The target was the co-chaperone protein HscB homolog from Bordetella bronchiseptica. Its site was a mostly helical surface on which methionine, leucine and phenylalanine side chains lay beside acidic and basic ones.

Target sequence: MAADDHFSLFGLPTRFALDPVQLEQAWRAVAARVHPDRYATASAAERRVAMQWAARANEAYRQLRDPMLRARYLCEQAGVDLQTESNTAMDPAFLMQQMEWREMLDDARRDPAAFAALRAELEQARLRMQQTLSELIDERGDYQQAGTKVREWMFVEKLAQELSAAQPMQ

The starting design was a 67-residue minibinder: SLSPHERRVYERFVSIMGDEDLRLIFNSSDSDEEKRQLAIRSLRRLFPGEPPEALERYYLELRRRFA

Predicted starting complex, target first:
């Protein structure tokens, strides 16, 4: 196959916005083409190549099905390095919000109402970040700003994970 | 330097906020005064019994460690 990226592997446009049903259907179609039944009389080398394609398709599916990983992939394909620890300016409003969420997390360990409020705020943050990334990537092609938003989203997901671990026992 | 009590309050604050988040704040492009106000506001909310001069010492320790 001549496909060089995750989107082309599935015959999808290179965009942040995608239909999850269409993605899953494309992934299933690739899985069917590399199914063991199609290689019953193939050589060991041919089966090894099929297994490599299956693994590639599964990794591509994993990265595209999650909106944050999808945005990260798109930024990296555009040459933005999200792995760099940097003194790059963060949005001051996001820094303020992050501190407030950390205060709420401390309360959430002992207060079910605070737990529910923080969970709702993080879900709303995820929705806003998806809308912003759709605009930055699909409408503006602004991968530098999209990279900044993905880094912010990584902090939201870390906080959501810590919140889940802090769930009150009644 | 911080007293033993002040060290406990300081380390509790760092534990709540997290090292990575504090590094983001202190390495942002915000002015030093804006960073100070963010830290003092959060310290006052989390530790309302601490006197203002202690909050200032906590801020200075944060700046030393994370800036």

All structures and binding outcomes described here were predicted by computer, and none came from an assay.

At the start, binder helix 1 brought R12, I16 and M17 to the target stretch containing M99, R102 and D106. Helix 2 placed D21, L24 and I25 among target L95, Q98, M99, R102 and F155, while helix 3 faced target M96, E100 and E103. Each candidate was made from the best design so far and compared with it.

The first candidate carried R45K in helix 3, and its predicted binding was stronger. Arginine had formed a salt bridge with target E103. Lysine kept that bridge and also packed against the glutamate, suggesting that its slimmer side chain fitted more closely while supplying the same charge. R45K was carried forward.

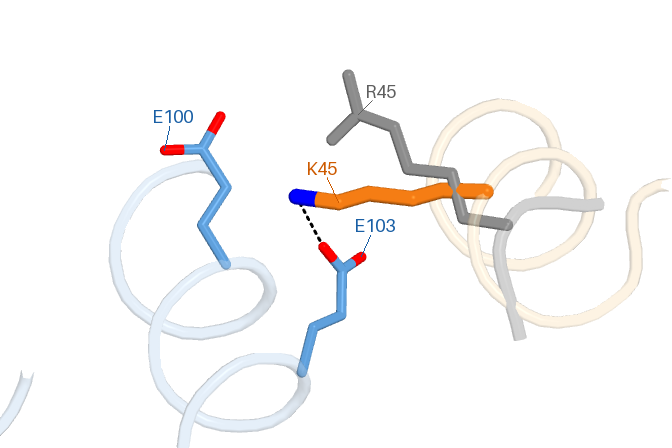
R45K near target E100 and E103, with the old side chain in gray, the new one in orange and target residues in blue. Dashes in these pictures mark polar contacts in a single prediction; some don't hold up in repeat predictions, and the text doesn't count them.

L38Y and S42N, both in helix 3, were together predicted to be strongly deleterious. Binder L38 had rested on target L95 and M96, and S42 had hydrogen-bonded to target E103. The candidate could not be placed reliably on the target. Both replacements were larger and may have crowded this face of the helix, but their effects could not be separated.

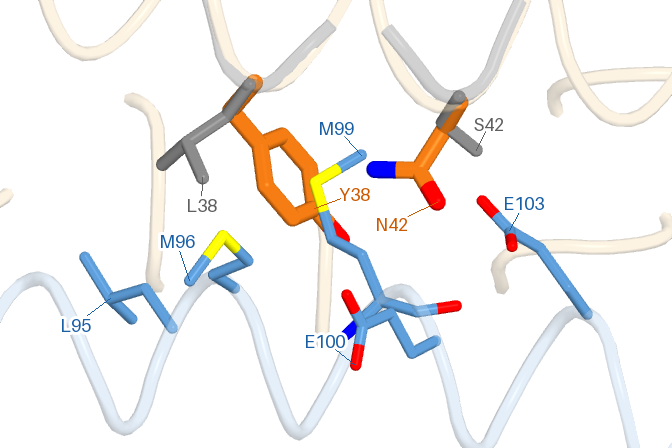
L38Y and S42N laid onto the earlier design's pose, with target L95, M96, M99, E100 and E103.

Combining N27A in helix 2 with A39F in helix 3 made predicted binding much weaker. Binder N27 had only grazed target N87, as had A39 with target M99, and no dependable complex emerged after the change. Phenylalanine may have lacked room where alanine had fitted, although removing the asparagine could also have mattered.

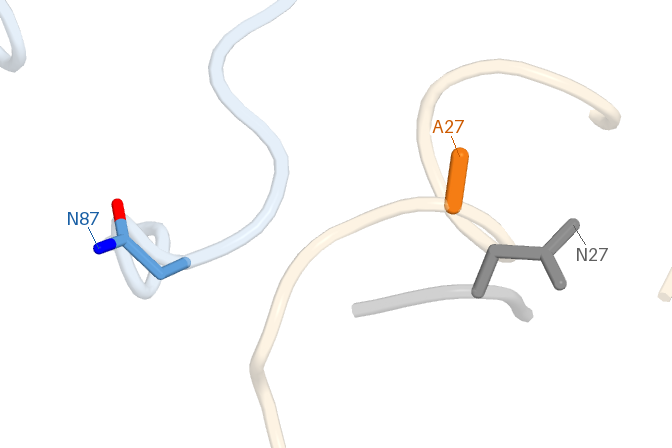
N27A beside target N87.

N27F alone also gave much weaker predicted binding. The binder no longer had a well-defined position on the target, which the faint original contact with target N87 did not explain.

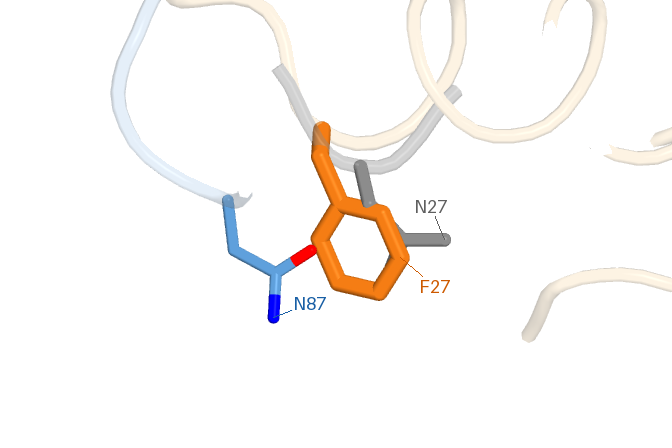
N27F beside target N87.

The candidate with I16L in helix 1 and D21P in helix 2 was predicted to bind far more weakly. Binder I16 had lain against target D106. D21 had hydrogen-bonded to target Q98, formed salt bridges with R102 and K158, and touched F155. No trustworthy pose remained. Proline could not supply those polar interactions and may have distorted the helix, but a contribution from I16L was not excluded.

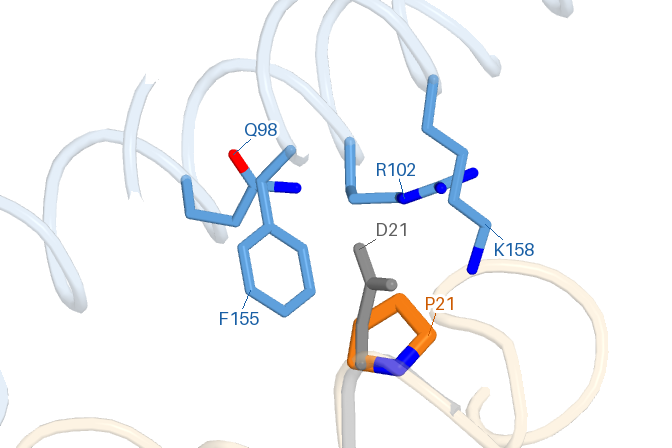
D21P laid onto the earlier design's pose, with target Q98, R102, F155 and K158.

L24V, in helix 2, was predicted to be deleterious. Leucine had reached both M90 and F155 of the target, whereas valine kept only F155. Besides losing that contact, the design may have suffered from valine's branching next to the backbone, a shape that helices accommodate less readily.

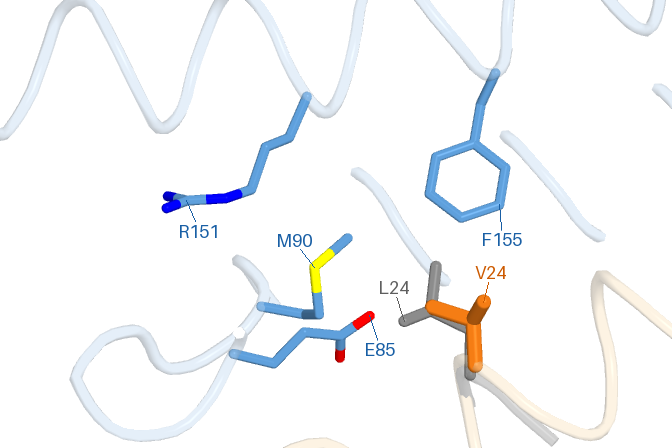
L24V with target E85, M90, R151 and F155.

With D21L, predicted binding was much stronger. The aspartate's hydrogen bond to target Q98, salt bridges to R102 and K158, and contact with F155 gave way to leucine packing against Q98, M99 and R102. Elsewhere, binder I16 gained contact with target R102 and binder D30 with target P92, while binder R41 left target M96. Glutamine and arginine have hydrocarbon stems beneath their polar tips, and leucine probably covered these better than the short aspartate, while also favoring a helix. The best design so far now carried R45K and D21L.

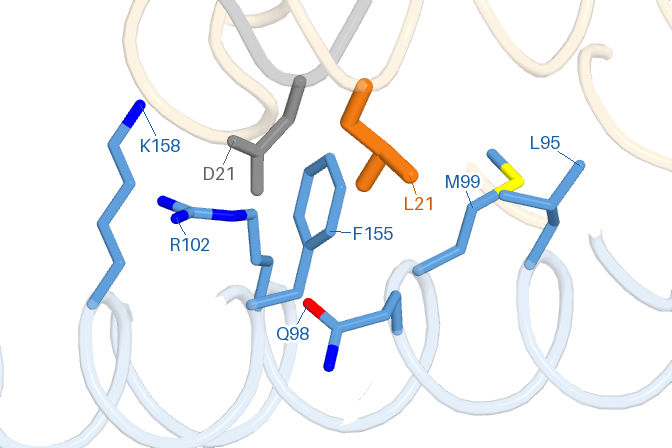
D21L among target L95, Q98, M99, R102, F155 and K158.

S42Y, in helix 3, greatly weakened predicted binding. Serine had made a hydrogen bond to target E103, and the tyrosine candidate had no reliable bound arrangement. Although both residues carry a hydroxyl, tyrosine holds it at the far end of a large ring, which probably did not fit so close to the target helix.

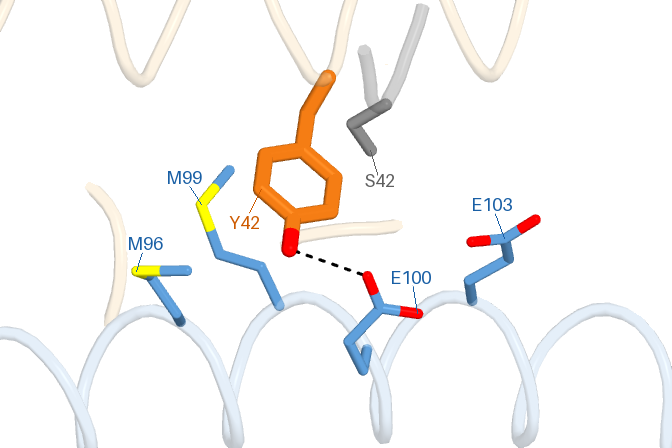
S42Y with target M96, M99, E100 and E103.

One turn along the same helix, K45Y was predicted to be highly deleterious. It removed the positive charge that had paired with target E103, and the binder's placement became uncertain. Since lysine and arginine had each made that salt bridge, a flexible basic side chain appeared to be what suited this position.

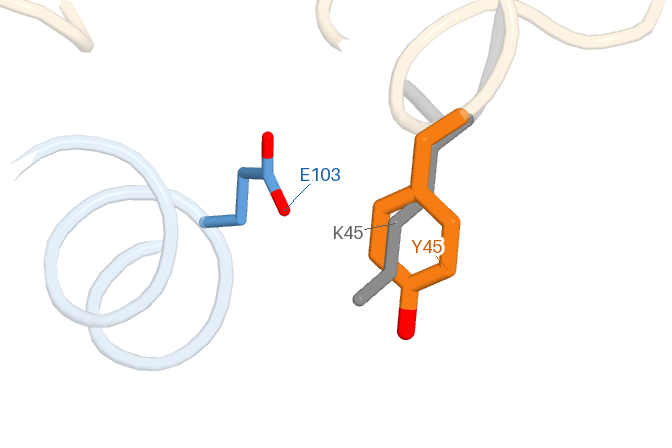
K45Y laid onto the earlier design's pose, beside target E103.

L24E in helix 2 and L46H in helix 3 together gave weaker predicted binding. Binder E24 kept leucine's contacts with target L95 and F155, adding M90 and a salt bridge to R151. Binder H46 stayed against target E103 and hydrogen-bonded to it. Meanwhile, binder L21 exchanged target R102 for F155, and binder D30 lost target P92. The new polar interactions may not have repaid the cost of taking polar groups out of water, though neither mutation was tested alone.

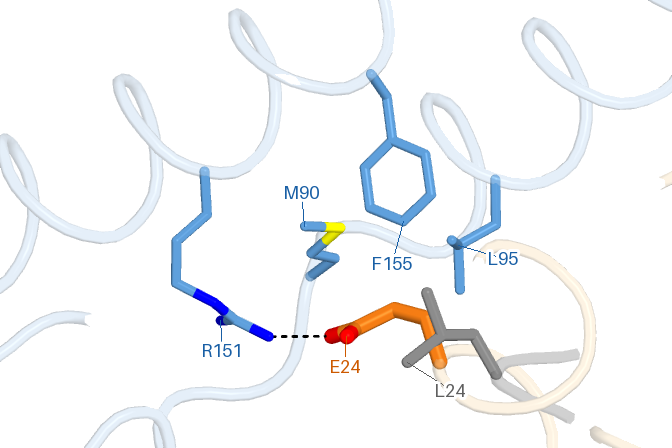
L24E with target M90, L95, R151 and F155.

When R41M was combined with the reversion K45R in helix 3, predicted binding was much weaker. Both original residues had formed salt bridges with target E103. M41 instead lay against target L95 and M96, while R45 kept its bridge and touched target M96 and M99. The binder shifted: its M17 and L21 lost packing against target R102, although its E20 and L21 gained other contacts. The missing charge pair and the shift plausibly outweighed the added hydrophobic contact.

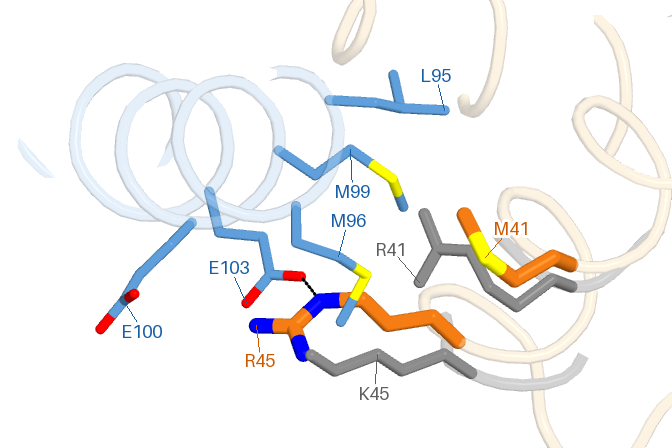
R41M and K45R with target L95, M96, M99, E100 and E103, the old binder laid onto the new pose.

L46P was predicted to be strongly deleterious. Leucine had packed against target E103, which proline scarcely reached. Binder M17 also lost its backbone hydrogen bond to target R102, and binder L21 lost contact with the same arginine, although M17 and K45 gained packing on target E103. Proline lacks the amide hydrogen used in helical hydrogen bonding, so a disturbance of helix 3 may have spread across the interface.

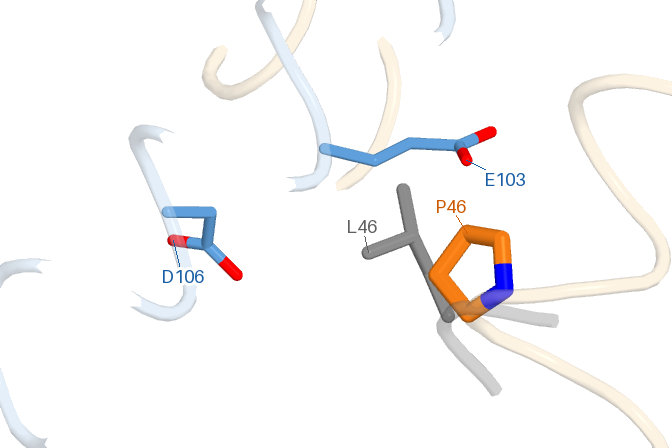
L46P near target E103 and D106.

S42D made predicted binding far weaker. No credible pose was obtained, but the mutation put a negative charge where serine had hydrogen-bonded to target E103, making repulsion a likely cause. Taken with the tyrosine candidate, this suggested a need for a small, uncharged hydrogen-bond donor.

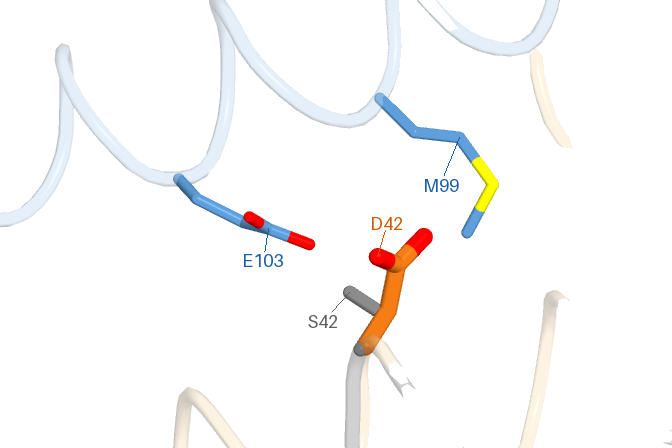
S42D laid onto the earlier design's pose, with target M99 and E103.

In helix 1, M17E was predicted to be deleterious. Methionine had packed against target M99 and R102. Glutamate retained the M99 contact and the backbone hydrogen bond to R102, but its side chain lay against the like-charged target E103. Neighboring contacts also rearranged, with binder I16 trading packing on target R102 for E103. A flexible, uncharged side chain probably suited this spot better.

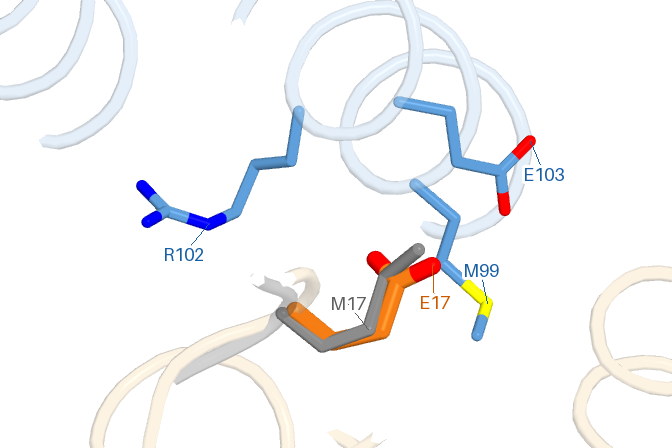
M17E with target M99, R102 and E103.

For the candidate with L21V in helix 2 and L46F in helix 3, predicted binding was much weaker. Binder L21 had covered target Q98, M99 and R102, and binder L46 had lain against target E103, but afterward no convincing complex could be modelled. Valine may have been too short or phenylalanine too bulky, and the pairing left their shares unresolved.

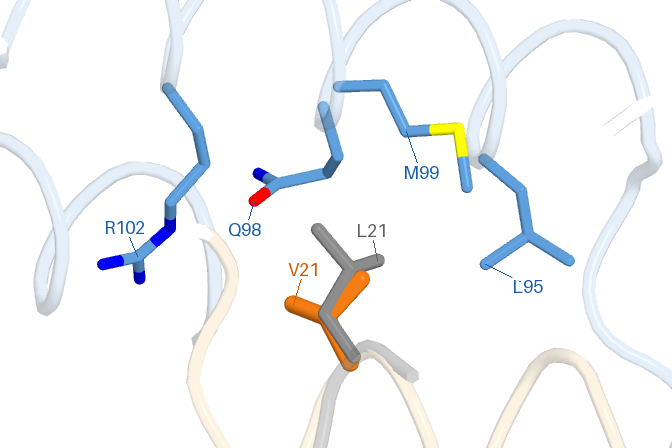
L21V with target L95, Q98, M99 and R102.

L24A in helix 2, paired with D30M in the following loop, was predicted to be beneficial. Alanine gave up leucine's contacts with target L95 and F155 and touched target N87, while binder L21 gained F155. Binder M30 rested on target P92, as aspartate had. Methionine may have been a better partner for the nonpolar proline ring, or alanine may have let helix 2 settle differently; neither effect was isolated. Both mutations joined the best design so far.

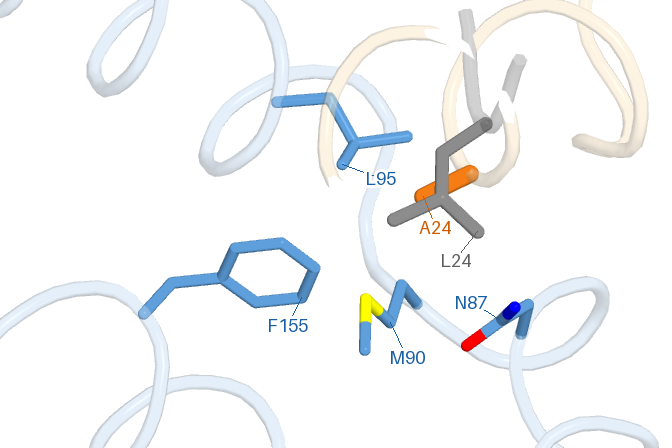
L24A with target N87, M90, L95 and F155.

M17F and L21I together weakened predicted binding. Binder F17 still packed against target M99 and R102 and added E103, but the backbone hydrogen bond to R102 disappeared. Binder I21 kept target Q98 and F155 while losing M99 and R102, and binder L46 lost target D106. Both positions remained hydrophobic, so side-chain shape probably mattered, though either mutation could have been responsible.

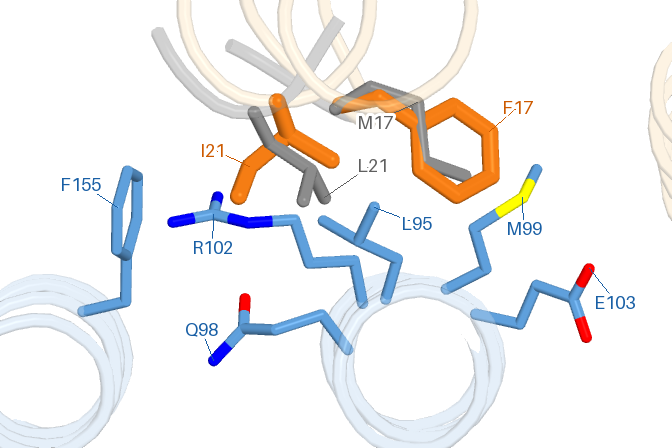
M17F and L21I with target L95, Q98, M99, R102, E103 and F155.

L21E was predicted to be roughly neutral. Glutamate kept leucine's packing on target Q98 and F155, gave up that on M99 and R102, and formed salt bridges with target R102 and K158, while coming near the like-charged target E162. Binder A24 also gained target F155, and binder M30 gained target L95. The charge pairs and new contacts apparently offset the lost packing and the repulsion. Leucine was retained.

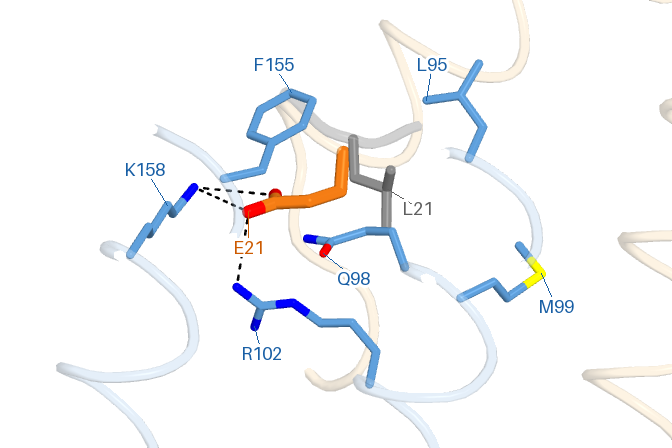
L21E among target L95, Q98, M99, R102, F155 and K158.

The best design overall carried D21L, L24A, D30M and R45K. Its interface was confidently modelled, and its predicted binding was much stronger than that of the starting design.

Final sequence: SLSPHERRVYERFVSIMGDELLRAIFNSSMSDEEKRQLAIRSLRKLFPGEPPEALERYYLELRRRFA

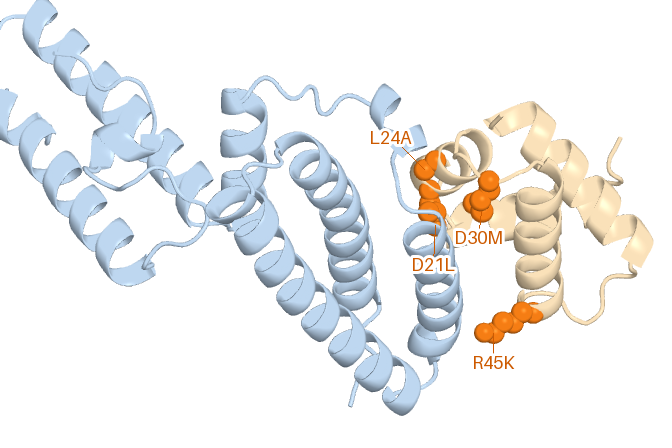
The whole final complex, with the target in pale blue, the binder in pale orange and the side chains that differ from the start as orange spheres.

The predictions favored a binder that laid nonpolar side chains along target L95, M96, M99 and R102, through binder M17, L21, I25 and L38. Position 21 did best with leucine or glutamate, both helix-friendly and unbranched next to the backbone, one relying on packing and the other adding salt bridges. Flexible methionine was preferred at position 17, and alanine at 24 with methionine at 30 was favored as a pair. Around target E103, the preferred binder residues were a small hydrogen-bonding serine at 42, a basic lysine at 45 and an aliphatic leucine at 46. Binder R12 paired with target D106, but was never varied.

The predictions argued against acidic residues at binder positions 17 and 42, near target E103, and against aromatic rings at 27, 42 and 45, valine at 24 and proline at 46. Extra contacts alone did not ensure stronger predicted binding: the favored design kept both its packing on target R102 and its polar interactions with target E103.